Nanobody replacements against an Xre family antitoxin

A largely helical surface that mixes charged and polar side chains with hydrophobic ones poses a chemical problem: a binder must cover the greasy parts without stranding polar groups away from water. Here that surface belongs to an Xre family antitoxin from Bacillota, possibly a single domain of it, and the binder is a nanobody. All structures and outcomes here are computed predictions, not experimental measurements.

Target: MRLDLLNEKIKESGKTMVHLANAVGITREAFYKKLSGEFEFKLSEMNALVEDLRLTKEERDKIFFNEDSE

Starting nanobody: QVQLQESGGGLVQAGGSLRLSCAASGNISSIFLMGWYRQAPGKEREFVAAIFSDGYTGYADSVKGRFTISRDNAKNTVYLQMNSLKPEDTAVYYCASNGQLYWGQGTQVTVSS

Folding the sequences together gives this model.
Amino acid sequence: MRLDLLNEKIKESGKTMVHLANAVGITREAFYKKLSGEFEFKLSEMNALVEDLRLTKEERDKIFFNEDSE
Amino acid sequence: QVQLQESGGGLVQAGGSLRLSCAASGNISSIFLMGWYRQAPGKEREFVAAIFSDGYTGYADSVKGRFTISRDNAKNTVYLQMNSLKPEDTAVYYCASNGQLYWGQGTQVTVSS
């Protein structure tokens, strides 16, 4: 996952971590744990972020489904 | 681009303490997340601790209560204070930024019993 690209979109949006966690349907604490890479985002959580941040298909694919070198 | 430099690793007896440092340079205004990860021989890299630009800190269960992550914004440096060290904490410790996009070269921590 390209968290640098996701953060750019979050920063551009002006939305808070509380807002984003609510949009995803998880606790704020769980959201931070997924951002840190301790846990992975579920597909439903990724889709909620794509909708809330109004990401294009290209942006979604680049952030979440890029050739991942985890 | 961000460059990360770890320091502070070494050899310590069980029960001892070490403080790791991670100095960031380059495009540091883009950093919203700094973290520590570790990899022991023959094991996968695992999360240790993270600090976010808003001040939130998170820890792996295995280190809670023993390790403390902190930040000095004036120095663009993140610290990992490691107390009550155990042999199972032996690993190469990596500093990483923004969800593991930028990595340091790692610093060895060896805890002898």

Numbering is sequential along each chain and follows no antibody scheme. Replacements are made in the working design, meaning the best nanobody so far.

With F52I and D54L in CDR2, the binder is predicted to grip the target far worse. Originally, F52 rests against target Y32, L35 and S36, while D54 hydrogen-bonds to that tyrosine. The variant has no reliable placement, perhaps because aliphatic side chains supply neither the ring nor the hydrogen bond.

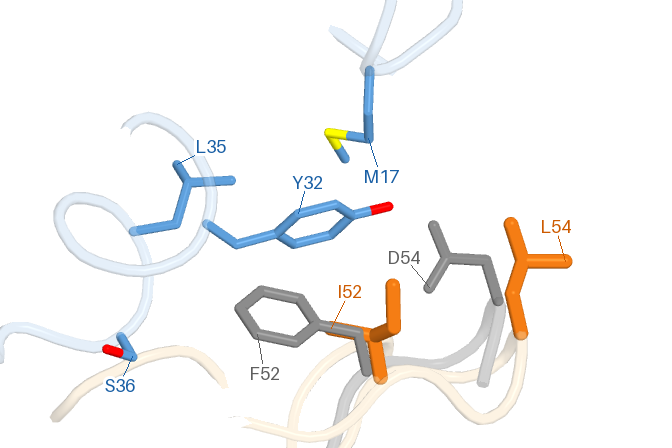
F52I and D54L are overlaid on the earlier pose near target Y32, L35 and S36, with old side chains gray, new ones orange and target residues blue. These views use one predicted model apiece and draw its polar contacts as dashes; only those that persist from model to model count as bonds in the text.

For S30G and F32Y in CDR1, the predicted effect on binding is unfavorable. S30 originally grazes target N7, and F32 lies against target L3 and N7. The new pose is uncertain, but a hydroxyl beside a hydrophobic residue or a looser backbone could be responsible.

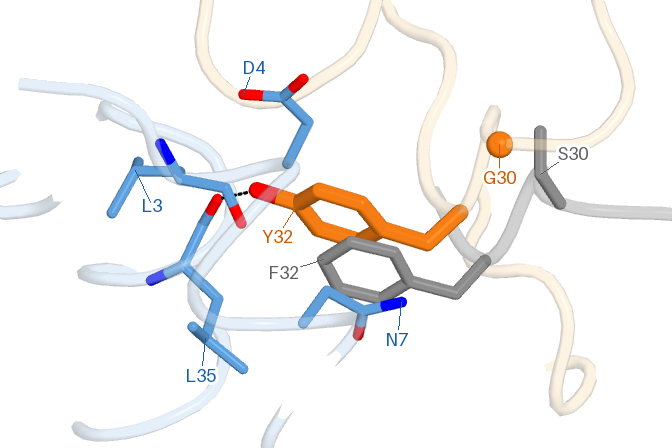
S30G and F32Y appear with target L3, D4, N7 and L35.

Under D54E and Y56F in CDR2, interaction is expected to be strongly disfavored. Both original residues contact target Y32, and the variant cannot be placed reliably. Lengthening the acid or removing the hydroxyl may disturb a precise fit around that ring.

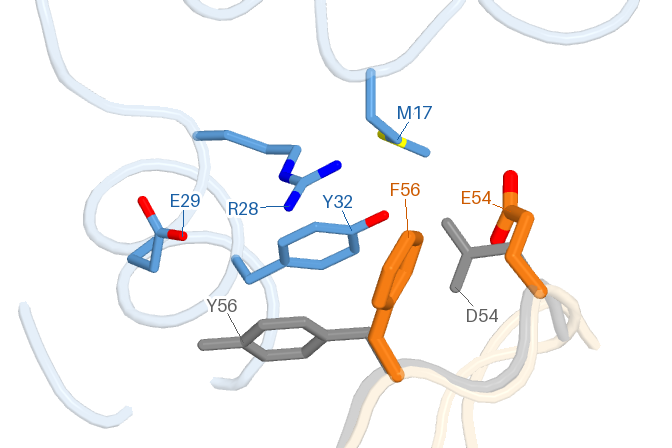
D54E and Y56F are overlaid on the earlier pose near target E29 and Y32.

Pairing L33M in CDR1 with L101I in CDR3 leaves predicted binding about the same. M33 sits more fully against target S36 than leucine does, and I101 keeps the contact with target D4, which binder N98 loses. The starting nanobody remains the working design.

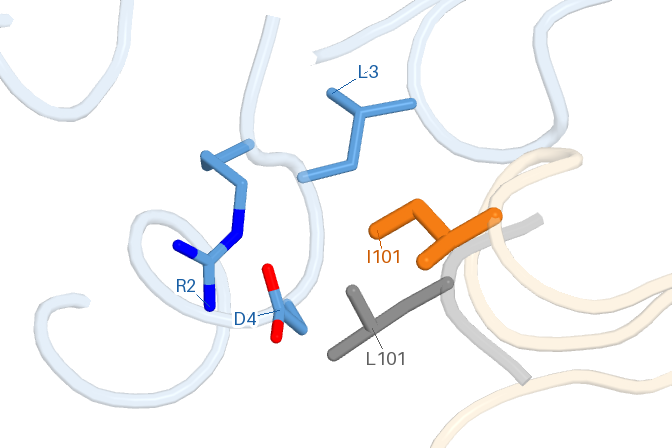
L101I appears with target R2, L3 and D4.

With N98D and L101A in CDR3, the modelled grip is better. Where N98 simply leans on target D4, D98 adds a backbone-to-backbone hydrogen bond with it and a backbone-mediated one to target N7. A101 largely gives up leucine's contact with target D4. The loop may seat better, and both replacements enter the working design.

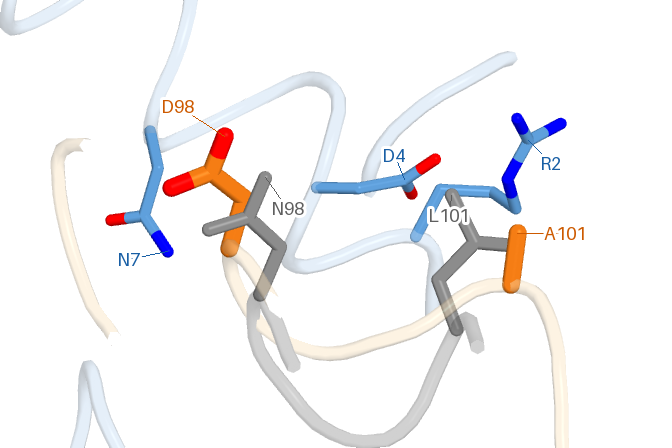
N98D and L101A appear with target R2, D4 and N7.

For A50G in CDR2 and D98F in CDR3, the computed effect is very unfavorable. A50 only brushes target S36, whereas D98 hydrogen-bonds to target D4 and N7. No dependable pose emerges; the ring may crowd those bonds, or glycine may loosen CDR2.

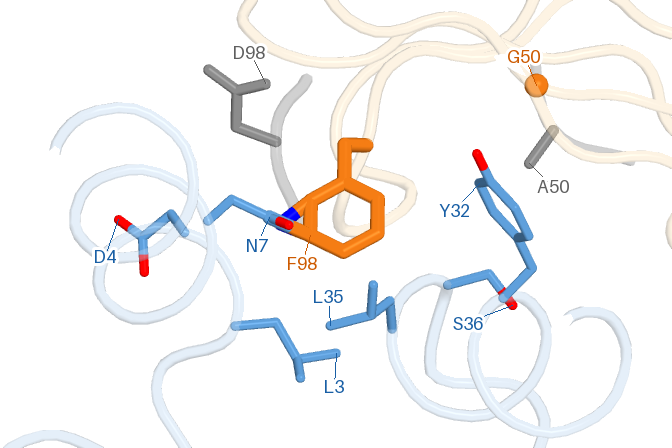
A50G and D98F appear with target D4, N7 and S36.

Under F32L in CDR1 and Q100G in CDR3, interaction is predicted to be favored. In the working design, F32 touches target N7, M17 and L35, and leucine trades the last of these for K11. G100 skims target D4, where glutamine has no steady contact. Binder S30 gains a backbone hydrogen bond to target K11, although binder D98 eases off target D4 and binder D61 nears the like-charged target E38. The smaller residues may let CDR1 settle closer, and both replacements carry forward.

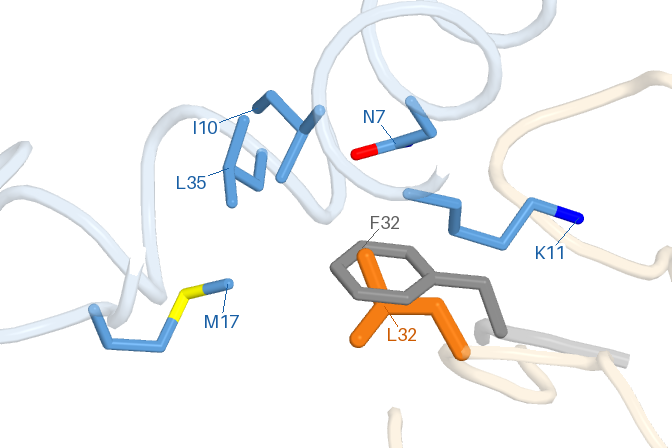
F32L appears with target N7, K11, M17 and L35.

Combining F52Q in CDR2 with G99A in CDR3 greatly impairs predicted binding. F52 covers target Y32, L35 and S36, and G99 lightly meets target L3, D4 and N7. The variant's pose is unresolved, plausibly from lost aromatic surface or a methyl group where space is tight.

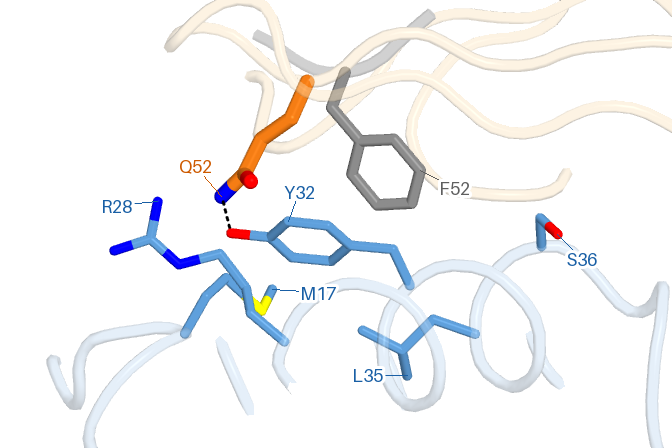
F52Q appears with target Y32, L35 and S36.

With L32E in CDR1 and G100N in CDR3, the expected grip is far worse. L32 nestles against target N7, K11 and M17, while G100 hardly reaches target D4. No trustworthy pose results, and burying a carboxylate may cost more than the nearby lysine repays.

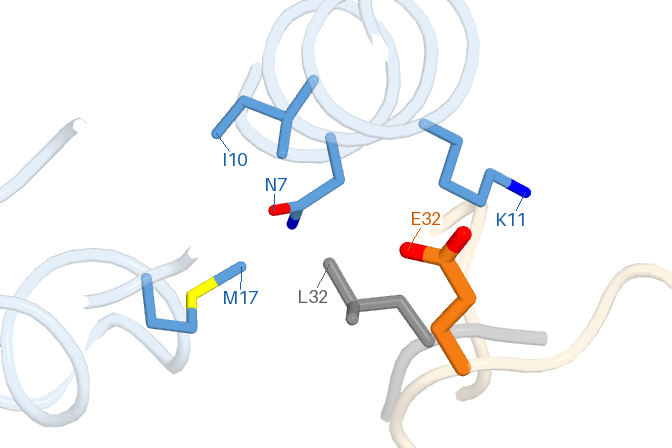
L32E is overlaid on the earlier pose near target N7, I10, K11 and M17.

For S30D in CDR1 and D54V in CDR2, the predicted effect is strongly unfavorable. D30 loses serine's backbone hydrogen bond to target K11. V54 still touches target Y32 but cannot hydrogen-bond through its side chain, and binder L33 loses its packing against target S36. The missing hydrogen bonds are a plausible cause.

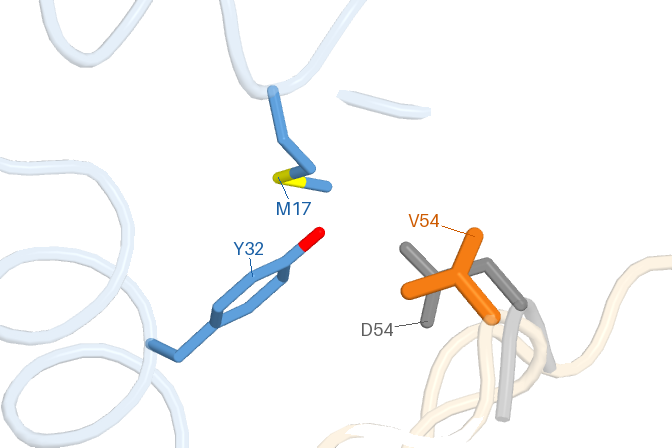
D54V appears with target M17 and Y32.

Under Y59Q in CDR2 and D98Q in CDR3, modelled interaction is heavily disfavored. Position 59 stays at the fringe of target E38. In the working design, D98 has a backbone hydrogen bond to target N7 and a salt bridge to target K11; Q98 merely rests on target D4 and N7. Binder L32 also slips off target K11. Glutamine at 98 may be too long to preserve the loop's seating.

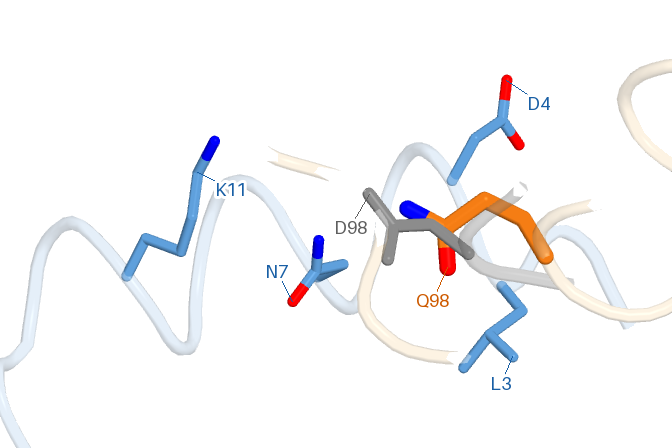
D98Q appears with target D4, N7 and K11.

Together, L32D in CDR1 and A101L in CDR3 severely impair computed binding. L32 lies against target N7, K11 and M17, and A101 grazes target D4; the variant's placement is uncertain. Since the starting nanobody accommodates L101, suspicion falls on the acid.

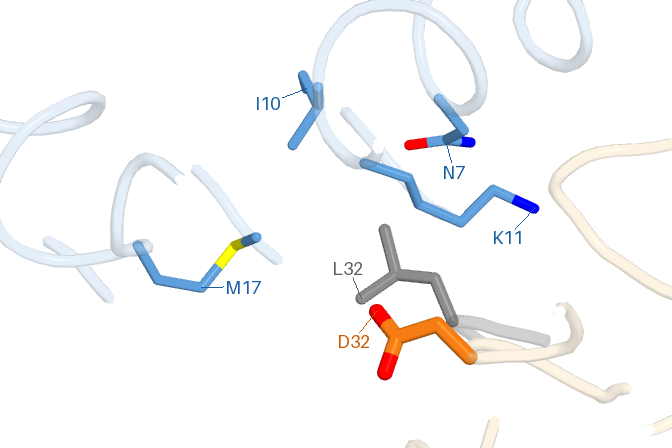
L32D is overlaid on the earlier pose near target N7, K11 and M17.

With F52Y in CDR2 and G99F in CDR3, the predicted grip is far worse. F52 sits against target Y32, L35 and S36, while G99 just meets target L3, D4 and N7. The variant finds no reliable pose. Both replacements add bulk, and there may be no room for the hydroxyl at 52 or the ring at 99.

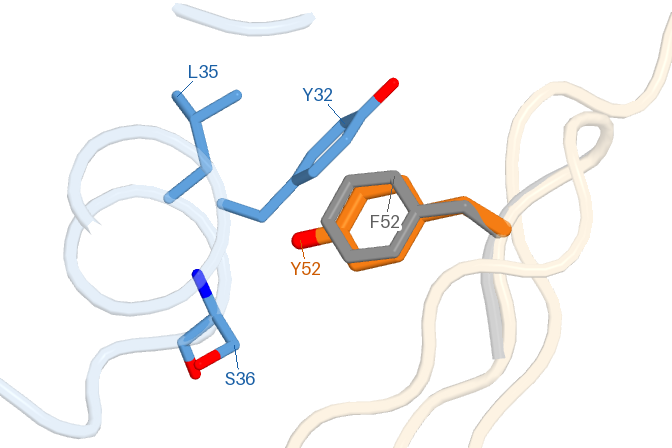
F52Y appears with target Y32, L35 and S36.

For D98N and A101K in CDR3, the modelled effect is favorable. N98 forfeits the salt bridge to target K11 but lies against target D4 and N7, with backbone hydrogen bonds to both. Where alanine only skims target D4, K101 forms a salt bridge with target D68 and leans on target R2 despite their like charges. Binder CDR1 contacts shift too: S29 takes over from S30 in bonding to target K11, and L32 reaches target I10. These gains seem to outweigh the losses, and both replacements join the working design.

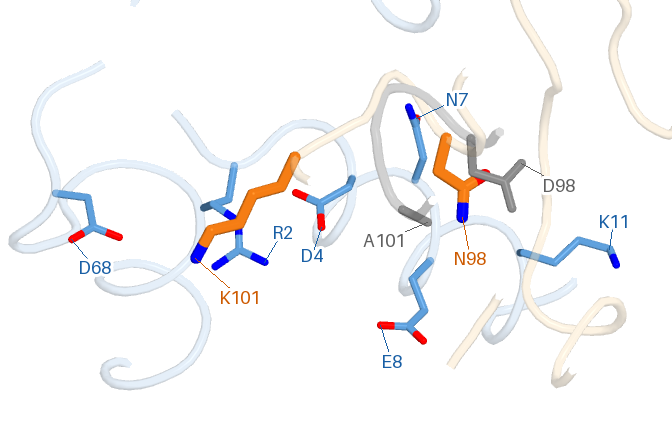
D98N and A101K appear with target R2, D4, N7, K11 and D68.

Under S30G in CDR1 and Y59F in CDR2, interaction is expected to be largely unaffected. Serine's contact with target E8 fades to glancing ones with target N7, E8 and K11, while position 59 still scarcely meets target E38. Neither hydroxyl seems essential, and the working design stands.

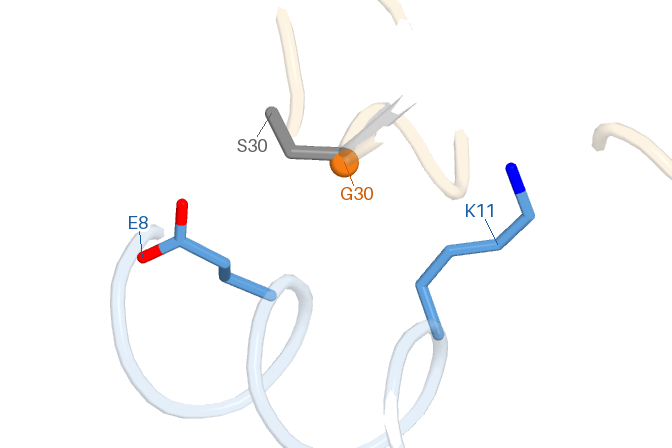
S30G appears with target E8 and K11.

Pairing L32D in CDR1 with K101L in CDR3 sharply weakens predicted binding. In the working design, L32 covers target N7, I10 and K11, and K101 touches target R2 and pairs with target D68. The variant cannot be placed with confidence. A carboxylate facing isoleucine is probably costly, and leucine cannot make lysine's salt bridge.

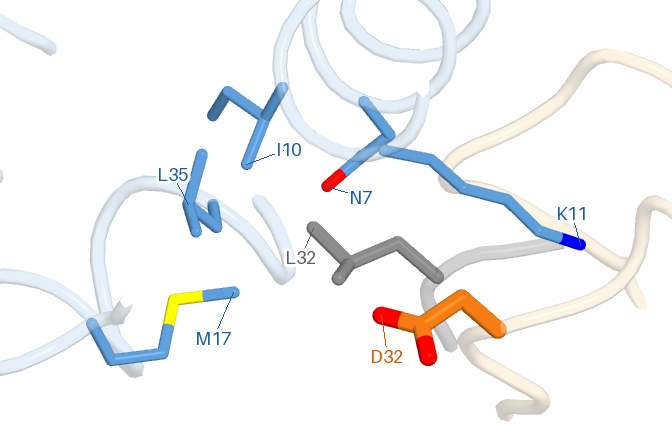
L32D appears with target N7, I10, K11 and M17.

With S30R in CDR1 and K101G in CDR3, the computed grip is about the same. R30 exchanges serine's contact with target E8 for a salt bridge to target E12. G101 gives up target R2 and D68 and only brushes target D4. One salt bridge may offset the other, or neither may matter much, and the working design is kept.

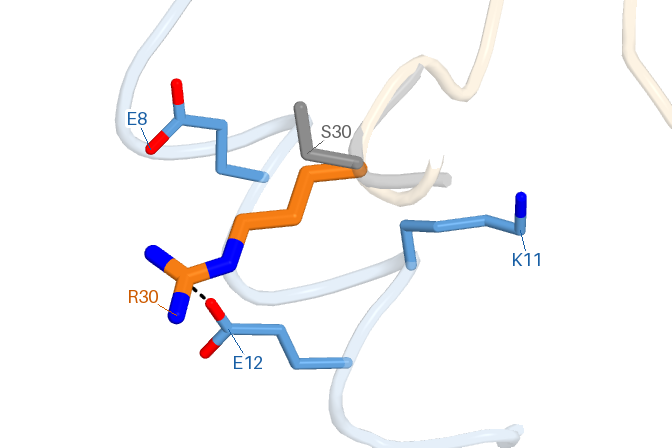
S30R appears with target E8, K11 and E12.

The best design overall differs from the start by F32L, Q100G and L101K, with position 98 back at asparagine. It is predicted to bind far better than the starting nanobody, and its interface is confidently modelled.

Final nanobody: QVQLQESGGGLVQAGGSLRLSCAASGNISSILLMGWYRQAPGKEREFVAAIFSDGYTGYADSVKGRFTISRDNAKNTVYLQMNSLKPEDTAVYYCASNGGKYWGQGTQVTVSS

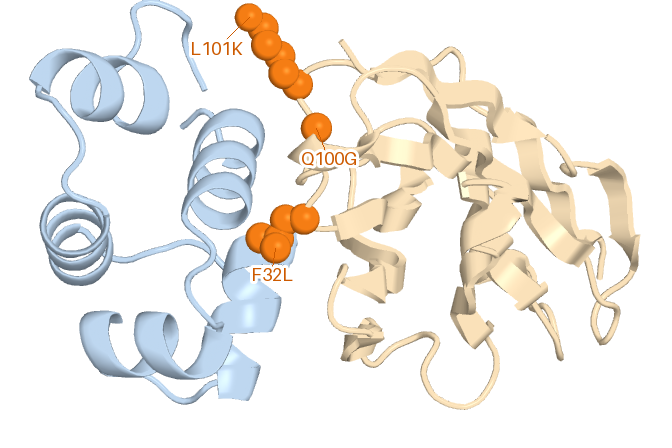
The final complex has the target in pale blue and the binder in pale orange, with side chains that differ from the start as orange spheres.

Because every design changes two residues, preferences at single positions are inferences. The predictions favor keeping binder F52, D54 and Y56 around target Y32: two aromatic rings and a short acid that accepts a hydrogen bond. Every design that alters this group fares far worse, even with conservative replacements. Binder framework residues Y37 and F47 meet target S36 nearby, though neither is varied.

At binder position 32, the predictions favor a hydrophobic side chain, with leucine facing target N7, I10 and K11 in the best design; acids are to be avoided there. Position 98 suits a short polar residue, asparagine or aspartate, that allows backbone hydrogen bonds near target D4 and N7, whereas designs with glutamine or phenylalanine do badly. Glycines at binder positions 99 and 100 are worth keeping. Positions 30 and 101 look more permissive, and a basic side chain at either can reach a target acid, although neither salt bridge appears essential to predicted binding.